The target is a polymerase nucleotidyl transferase domain-containing protein from Thermodesulfobacteriota.

Target sequence: MLKRYITELKDILIKLNPYKAILFGSSVSGDFTDESDLDLIVILEKNDMPRNFDERTHNYSWVKEFLKPLNNKVPMDIIVYTKPEWSNFMKADNSFTREVLEKGVVLI

Starting antibody Fv, with heavy (H:) and light (L:) chains each numbered sequentially: VH: QVQLEQSGAEVKKPGSSVKVSCKASGPNFDFYVISWVRQAPGQGLEWMGRIFPLLDTINYAQKFQGRVTFTADKSTATSYMELRSLKSEDTAVYYCARILNKGVIRSIDVWGLGTTVTVSS VL: DIVMTQSPLSLPVIPGEPASISCRSSQSLVDDTGFNQLDWYLQKPGQSPQLLIYLASRRASGVPDRFSGSGSGTDFTLTISRVEAEDVGVYYCLQNTPSYPWTFGGGTKLEIK

Backbone model:
Amino acid sequence: MLKRYITELKDILIKLNPYKAILFGSSVSGDFTDESDLDLIVILEKNDMPRNFDERTHNYSWVKEFLKPLNNKVPMDIIVYTKPEWSNFMKADNSFTREVLEKGVVLI
Amino acid sequence: QVQLEQSGAEVKKPGSSVKVSCKASGPNFDFYVISWVRQAPGQGLEWMGRIFPLLDTINYAQKFQGRVTFTADKSTATSYMELRSLKSEDTAVYYCARILNKGVIRSIDVWGLGTTVTVSS
Amino acid sequence: DIVMTQSPLSLPVIPGEPASISCRSSQSLVDDTGFNQLDWYLQKPGQSPQLLIYLASRRASGVPDRFSGSGSGTDFTLTISRVEAEDVGVYYCLQNTPSYPWTFGGGTKLEIK
């Protein structure tokens, strides 16, 4: 599954030009088995915390529009962070954070 | 477990080229970031650059820019380093290595055994 | 290029005693998310290097807890609480910041007295 869509994902990421993009979840935790979801963390080139829920939703929607052609073909879970949000996520040191650090694949 | 198998030792004349191969054992080679590092006799480690086969992106250390080429063959899970216009100071052990590319981590976690390249007339 | 300076160059140690290796960088190794991009590697005699410590202070898988890393910014230390015979080799720090090229320290040779 992932290999089938990786070229399209690459092309979208070049256009999106994020600070980082990280694949996570079951699609990358083993031998890249046949999996129903393509799970992605996108870190934007933004240095500010969203002031409220609407600003966070706008960031998510903006990234989702770039990914929509791919998401029409494969189920995707998308997490969008600004740089400060990403820093806070990494500092939390919870089980999901450790999973991303141990098993996530950095594309950019 | 991932292992990196490198091609055998080479003896070269000044002005020639060398191409060292690095075959990965294990799945998902496209996701490996492969770094090349060399070590001259009795000297420390020197980073030469990296290649990410999944996205076909390459960074060369400026010292080697124009003399070195990294390539990868996804079908054989093999990365290559070609160094041209060889000089005696290029005599070294050349390592291929995997960069652990997870989150903020950029550590070199798997190393090949090295390929000795000797440049002499 | 970021210059990495290790000290000492040679470190003779009695087994069971502690050892400490210093690594200093010509500029801060803190990236823009707040992490110190500094690794420590050990190259045992006749072997390839192996990762010991990453992000300045985190032990790699399988590395004994007698190895620890500390420091931030430009000053970093690798500490071995009780040196064992198998710890002999050359220790290298590496800065792996997003600013290429990556650069290694000159190495510290740890040997048994």
């Amino acid at each position: 599954m992932l290999k089938r869509y990786i070229t399209e994902l690459k092309d979208i990421l070049i256009k999106l030009n994020p600070y980082k993009a990280i694949l996570f979840g079951s699609s990358v935790s083993g031998d890249f088995t046949d999996e129903s979801d393509l799970d992605l963390i996108v870190i934007l080139e933004k240095n500010d915390m969203p002031r409220n829920f609407d600003e966070r939703t706008h960031n998510y929607s903006w990234v989702k529009e770039f990914l929509k052609p791919l998401n029409n073909k494969v189920p995707m879970d998308i997490i969008v962070y600004t740089k400060p949000e990403w820093s806070n996520f990494m500092k939390a040191d919870n089980s999901f954070t450790r999973e991303v650090l141990e098993k996530g694949v950095v594309l950019i | 477990q991932v292992q990196l198998e490198q091609s055998g030792a080479e003896v070269k004349k000044p002005g020639s080229s060398v191409k060292v191969s690095c075959k990965a054992s294990g799945p998902n080679f496209d996701f490996y970031v492969i770094s090349w590092v060399r070590q001259a006799p009795g000297q420390g480690l020197e980073w030469m650059g990296r290649i990410f086969p999944l996205l076909d992106t390459i960074n060369y250390a400026q010292k080697f820019q124009g003399r070195v080429t990294f390539t990868a063959d996804k079908s054989t899970a093999t990365s290559y380093m070609e160094l041209r216009s060889l000089k005696s100071e290029d005599t070294a052990v050349y390592y291929c290595a995997r960069i652990l590319n997870k989150g903020v981590i950029r550590s070199i976690d798997v190393w090949g055994l090295g390929t000795t390249v000797t440049v002499s007339s | 290029d970021i210059v990495m300076t290790q000290s000492p160059l040679s470190l003779p140690v009695i087994p069971g005693e502690p050892a400490s290796i210093s690594c200093r960088s010509s500029q801060s190794l803190v990236d823009d998310t707040g992490f110190n991009q500094l690794d420590w590697y050990l190259q045992k005699p006749g072997q390839s290097p192996q990762l010991l410590i990453y992000l300045a202070s985190r032990r790699a898988s399988g590395v004994p807890d007698r190895f620890s890393g500390s420091g931030s910014g430009t000053d970093f230390t690798l500490t071995i609480s009780r040196v064992e015979a198998e710890d002999v080799g050359v220790y290298y720090c590496l800065q792996n910041t997003p600013s290429y090229p990556w650069t290694f320290g000159g190495g510290t040779k740890l040997e048994i007295k």

All structures are computed models, and every binding outcome is a prediction drawn from them rather than a measurement.

With H:K102->T in place in round 1, the binder appears in the model to match the starting design, which remains the template, the best design so far. The CDR-H3 lysine lies against target residues L101 to G104, where a helix ends. Threonine keeps most of this packing and hydrogen-bonds to the backbone of L101, with no evident net benefit.

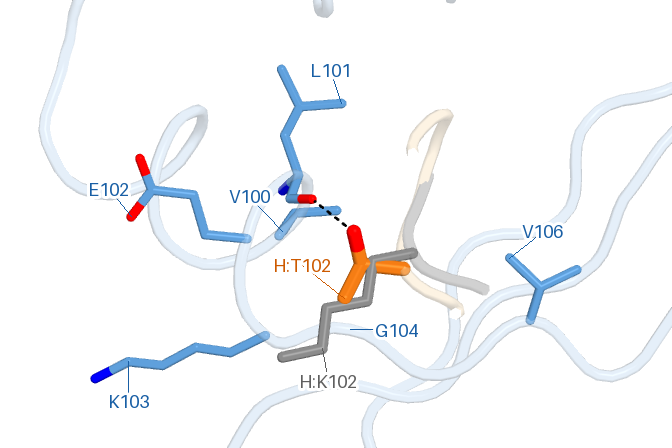
H:K102->T beside target L101, E102, K103 and G104, with the old side chain gray, the new one orange and target residues blue. Dashes in these pictures mark polar contacts in a single prediction; the text counts only contacts that most of the models share.

On the prediction for round 2, H:F31->S would make binding much weaker. The CDR-H1 phenylalanine rests on a hydrophobic patch formed by target L2, F32 and V105. A small, polar serine probably cannot cover this surface, although the variant yields no reliable pose from which to read its contacts.

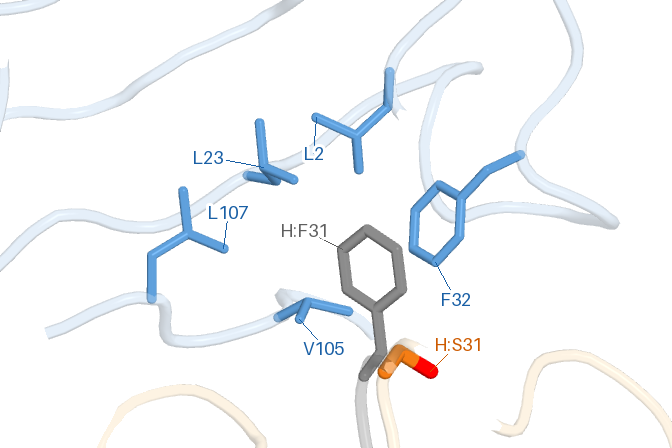
H:F31->S with target L2, F32 and V105.

With H:G103->P in round 3, predicted binding improves, and the variant becomes the template. Glycine at this CDR-H3 position only grazes the target, whereas the proline ring packs against I22, W86, L101, G104 and V106. Proline plausibly fills a largely nonpolar hollow while also restricting the loop's backbone.

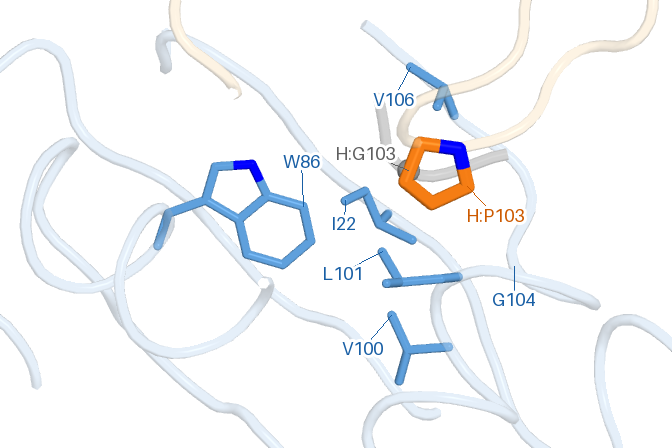
H:G103->P among target I22, W86, L101, G104 and V106.

Carrying H:F31->Y in round 4, the binder is essentially unchanged in predicted binding, and phenylalanine stays. Tyrosine keeps the contacts with target L2 and V105, trading those with L23 and V28 for a hydrogen bond to the backbone of S27. Taken with the serine result, this suggests that the bulky ring matters and an added hydroxyl is merely tolerated.

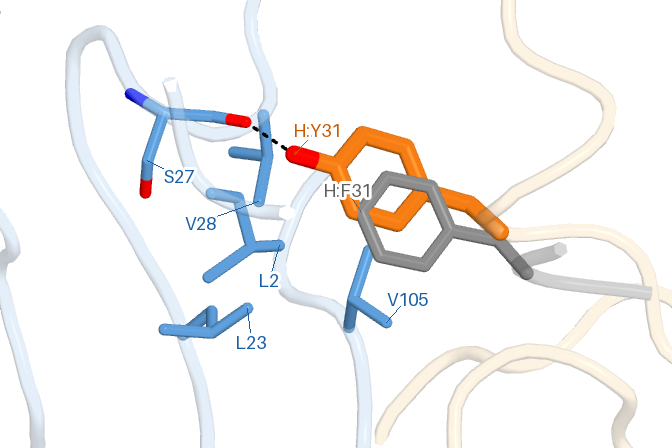
H:F31->Y with target L2, L23, S27, V28 and V105.

The H:L54->I variant of round 5, set against the template, is modelled as an equivalent binder and is not adopted. The CDR-H2 leucine touches I6 on a target helix, and isoleucine reaches L2 as well. The two isomers seem to serve this nonpolar surface equally.

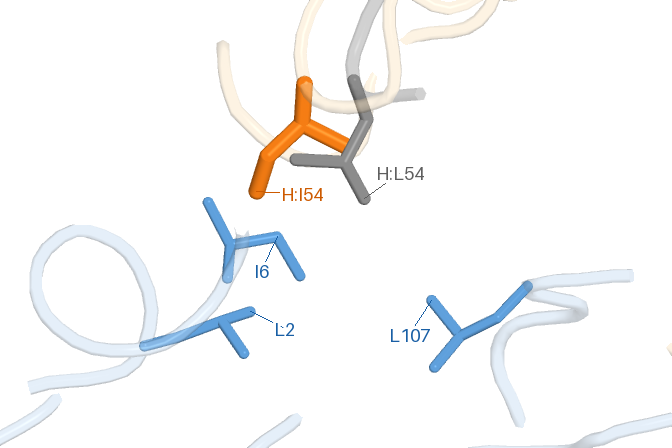
H:L54->I beside target L2 and I6.

The main point about H:N101->L, in round 6, is that it is predicted to weaken the interaction. The CDR-H3 asparagine makes both a backbone-to-backbone hydrogen bond and a side-chain hydrogen bond with the main chain of V106, in a target strand. Leucine makes neither and scarcely reaches the target, while H:F52 loses its contact with L107. An exposed strand backbone probably needs a polar partner that leucine cannot supply.

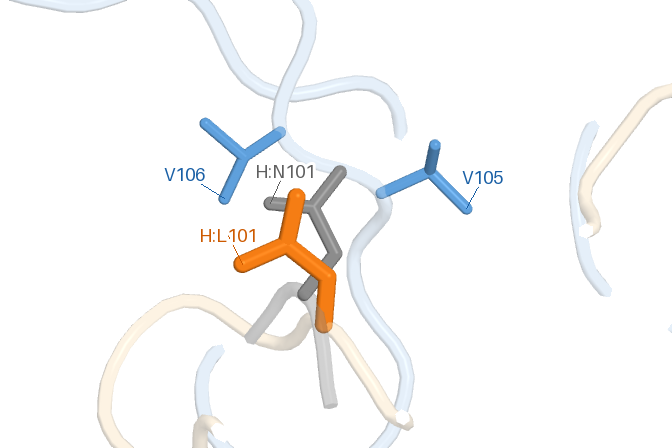
H:N101->L beside target V105 and V106.

With H:L55->F in place in round 7, the binder is predicted to outbind the template, and so replaces it. The CDR-H2 leucine packs against target K10 and L107 and forms a backbone hydrogen bond with K10. Phenylalanine preserves these interactions and extends to I6, L13 and I108. The larger ring appears to fill the hydrophobic space between helix and strand more completely.

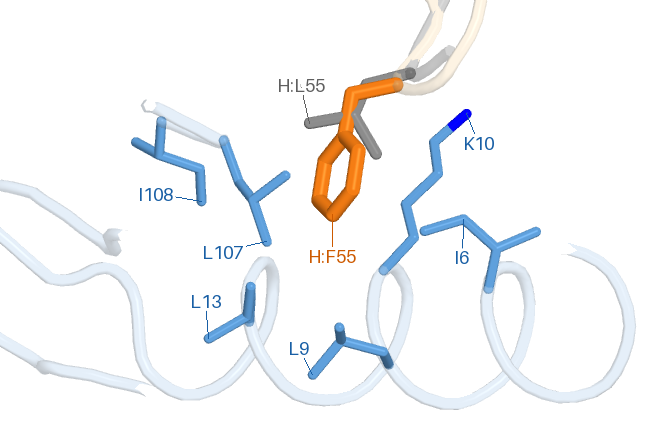
H:L55->F among target I6, K10, L13, L107 and I108.

On the prediction for round 8, H:F52->E would make binding far weaker. This CDR-H2 phenylalanine leans on target L107, which glutamate only brushes. The contacts of H:F31 with L23 and of H:N101 with the V106 surface also recede. Replacing a ring with a charge beside a hydrophobic strand likely sacrifices packing and adds a cost for shedding water.

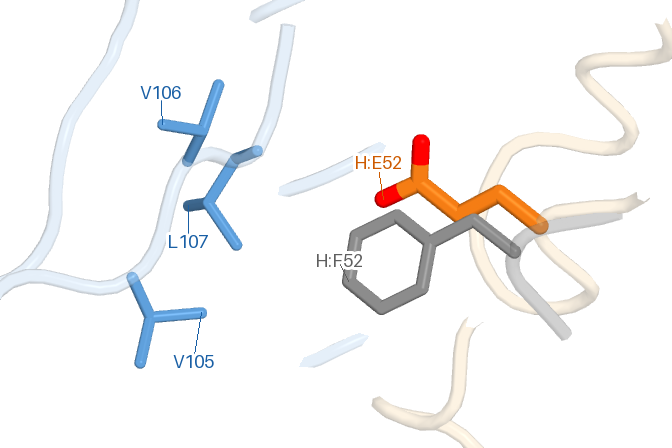
H:F52->E with target V105, V106 and L107.

With H:N101->I in round 9, computed binding weakens sharply. Isoleucine still packs against target V106, but both hydrogen bonds to that residue disappear. As with leucine, a nonpolar side chain seems unable to compensate for the lost pairing with the strand.

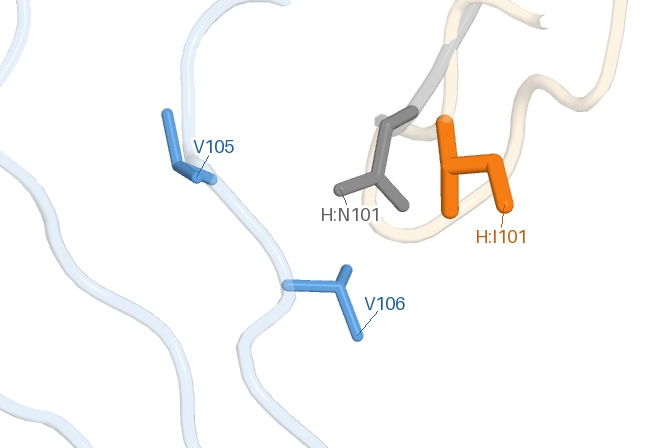
H:N101->I beside target V105 and V106.

Carrying H:N101->Y in round 10, the binder is impaired in predicted binding. Tyrosine also touches target V106 without forming either hydrogen bond, and minor contacts shift around H:F31 and H:K102. Its hydroxyl presumably sits too far from the main chain to stand in for the short asparagine amide, so polarity alone does not seem sufficient.

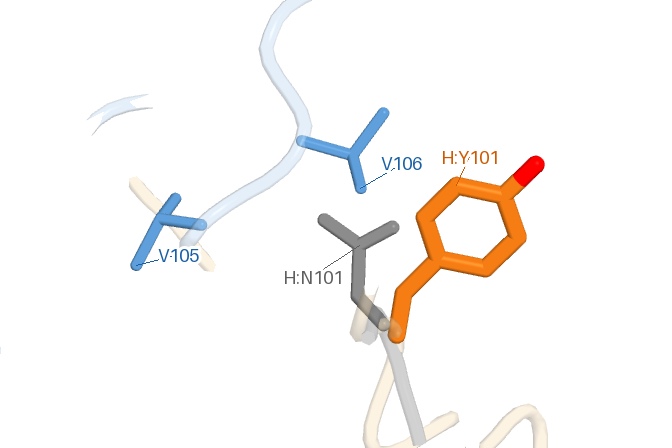
H:N101->Y beside target V105 and V106.

The H:D56->N variant of round 11 is expected to bind about as well as the template, which keeps its aspartate. This CDR-H2 residue forms a salt bridge with target K10, whereas neutral asparagine makes only marginal contact. The charge pair apparently contributes little, as is common when water competes for both partners.

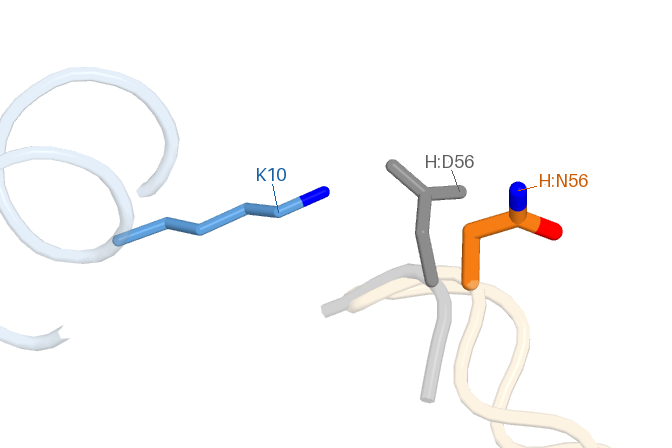
H:D56->N beside target K10.

What stands out about H:P103->G, in round 12, is that it greatly weakens the predicted interaction. Restoring glycine removes the close packing on target I22, L101, G104 and V106, and H:N101 loses its backbone-to-backbone bond with V106. The starting design makes that bond with glycine present, so proline may steady the pairing without being required for it. The reversal agrees with round 3, and proline stays.

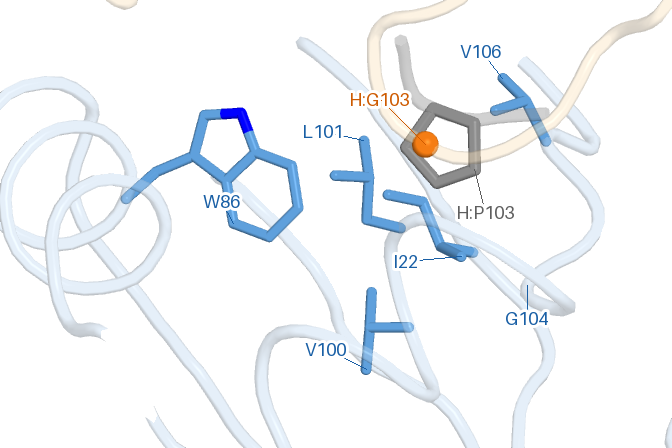
H:P103->G among target I22, V100, L101, G104 and V106.

With H:N101->L in place in round 13, now alongside H:F55, the binder appears in the model to fall far short of the template. Leucine packs on target V106 this time, yet both hydrogen bonds are again absent. New contacts between H:K102 and target K103 do not make up the loss, which reinforces the case for asparagine.

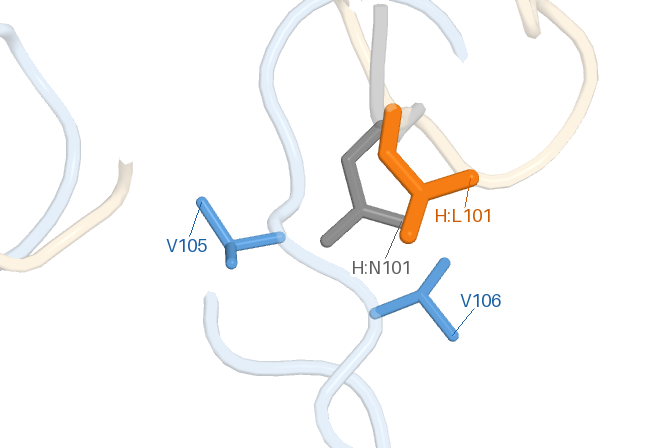
H:N101->L with target V105 and V106.

On the prediction for round 14, L:T33->Y would make binding no different, and threonine is retained. In CDR-L1 it touches M90 on a target helix, while tyrosine spreads over W86 and S87 too. The contacts do not explain why this broader coverage brings no gain.

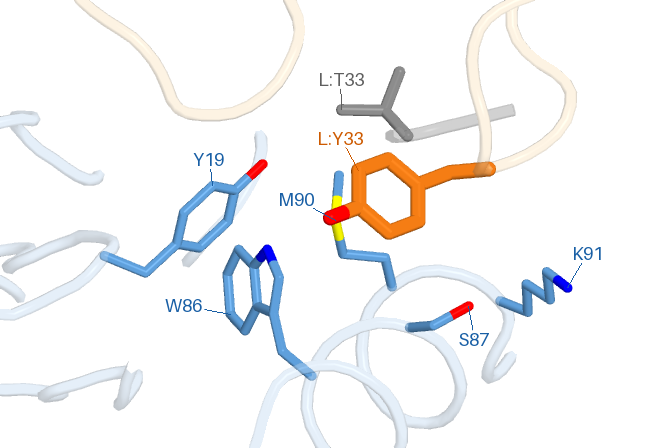
L:T33->Y against target W86, S87 and M90.

With H:D30->E in round 15, predicted binding holds steady and the template stands. The CDR-H1 aspartate forms a salt bridge with target K3, which the longer glutamate hardly engages, and H:F31 slips away from L23. As at H:D56, a salt bridge to a helical lysine seems dispensable.

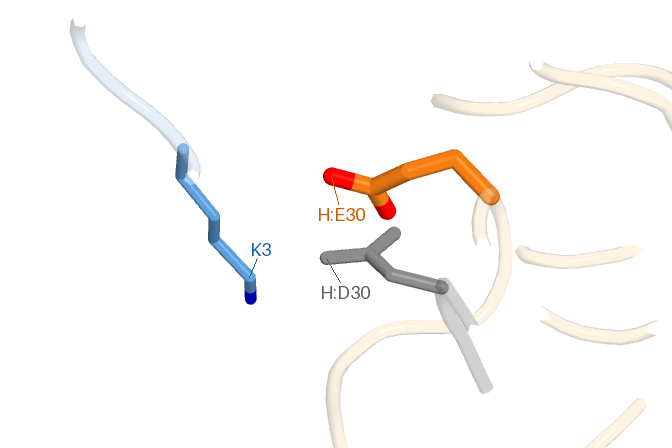
H:D30->E beside target K3.

Carrying H:K102->T in round 16, the binder is improved in predicted binding and becomes the template. Here lysine packs on target E102 and hydrogen-bonds to its backbone. Threonine bonds instead to the backbone of L101 and packs on E102 and K103, while H:F55 and H:N101 give up some packing on I108 and V106. The same bond to L101 forms in round 1 without benefit, so the contacts alone do not account for the gain. Threonine's value may depend on H:P103, H:F55 or both, which these rounds cannot distinguish.

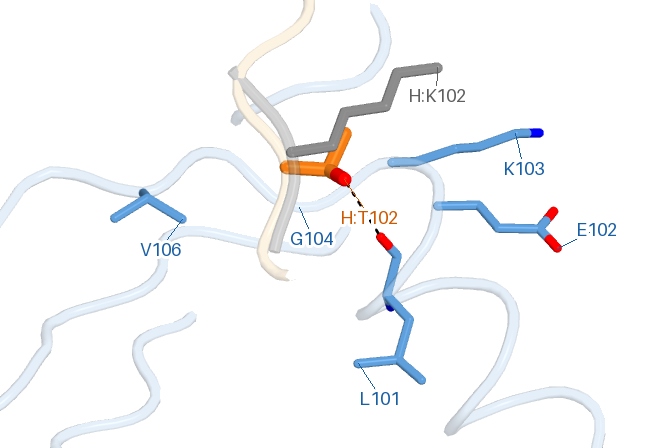
H:K102->T beside target L101, E102 and K103.

The best design overall carries H:G103->P + H:L55->F + H:K102->T. Its modelled interface is confident, and it is predicted to bind far better than the starting design.

Final sequence: VH: QVQLEQSGAEVKKPGSSVKVSCKASGPNFDFYVISWVRQAPGQGLEWMGRIFPLFDTINYAQKFQGRVTFTADKSTATSYMELRSLKSEDTAVYYCARILNTPVIRSIDVWGLGTTVTVSS VL: DIVMTQSPLSLPVIPGEPASISCRSSQSLVDDTGFNQLDWYLQKPGQSPQLLIYLASRRASGVPDRFSGSGSGTDFTLTISRVEAEDVGVYYCLQNTPSYPWTFGGGTKLEIK

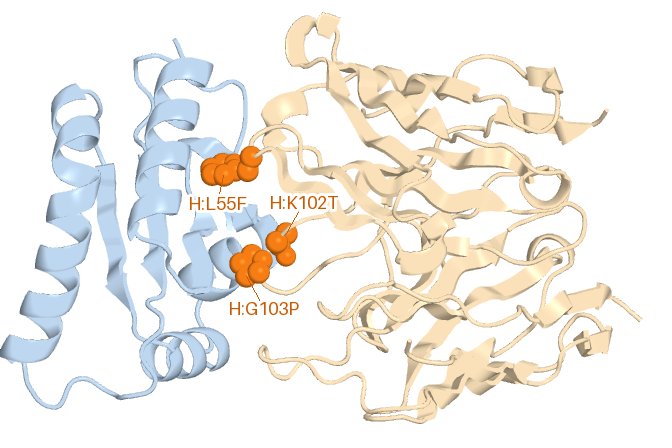
The whole final complex, with the target pale blue, the binder pale orange and the side chains that differ from the start as orange spheres.

The predictions favor a binder that pairs with the target strand at V106 and covers the hydrophobic surfaces around it. The pairing is best served by asparagine at H:101, whose backbone and short amide both bond to the target's main chain. Proline is preferred at H:103, against I22, W86, L101 and V106, and phenylalanine at H:55, between K10, L13 and L107. Aromatic residues are also favored at H:31, where phenylalanine or tyrosine covers V105, and at H:52, over L107. With H:P103 and H:F55 present, a small hydrogen-bonding threonine suits H:102, next to the backbone of L101.

The models argue against leucine, isoleucine or tyrosine at H:101, glycine at H:103, glutamate at H:52 and, with less structural certainty, serine at H:31. They are largely indifferent to the salt bridges with K3 and K10, the choice of leucine or isoleucine at H:54, and extra bulk at L:33. Added contact alone is therefore a poor guide, and the predicted preference is for well-fitted nonpolar rings around an intact set of hydrogen bonds to the target backbone.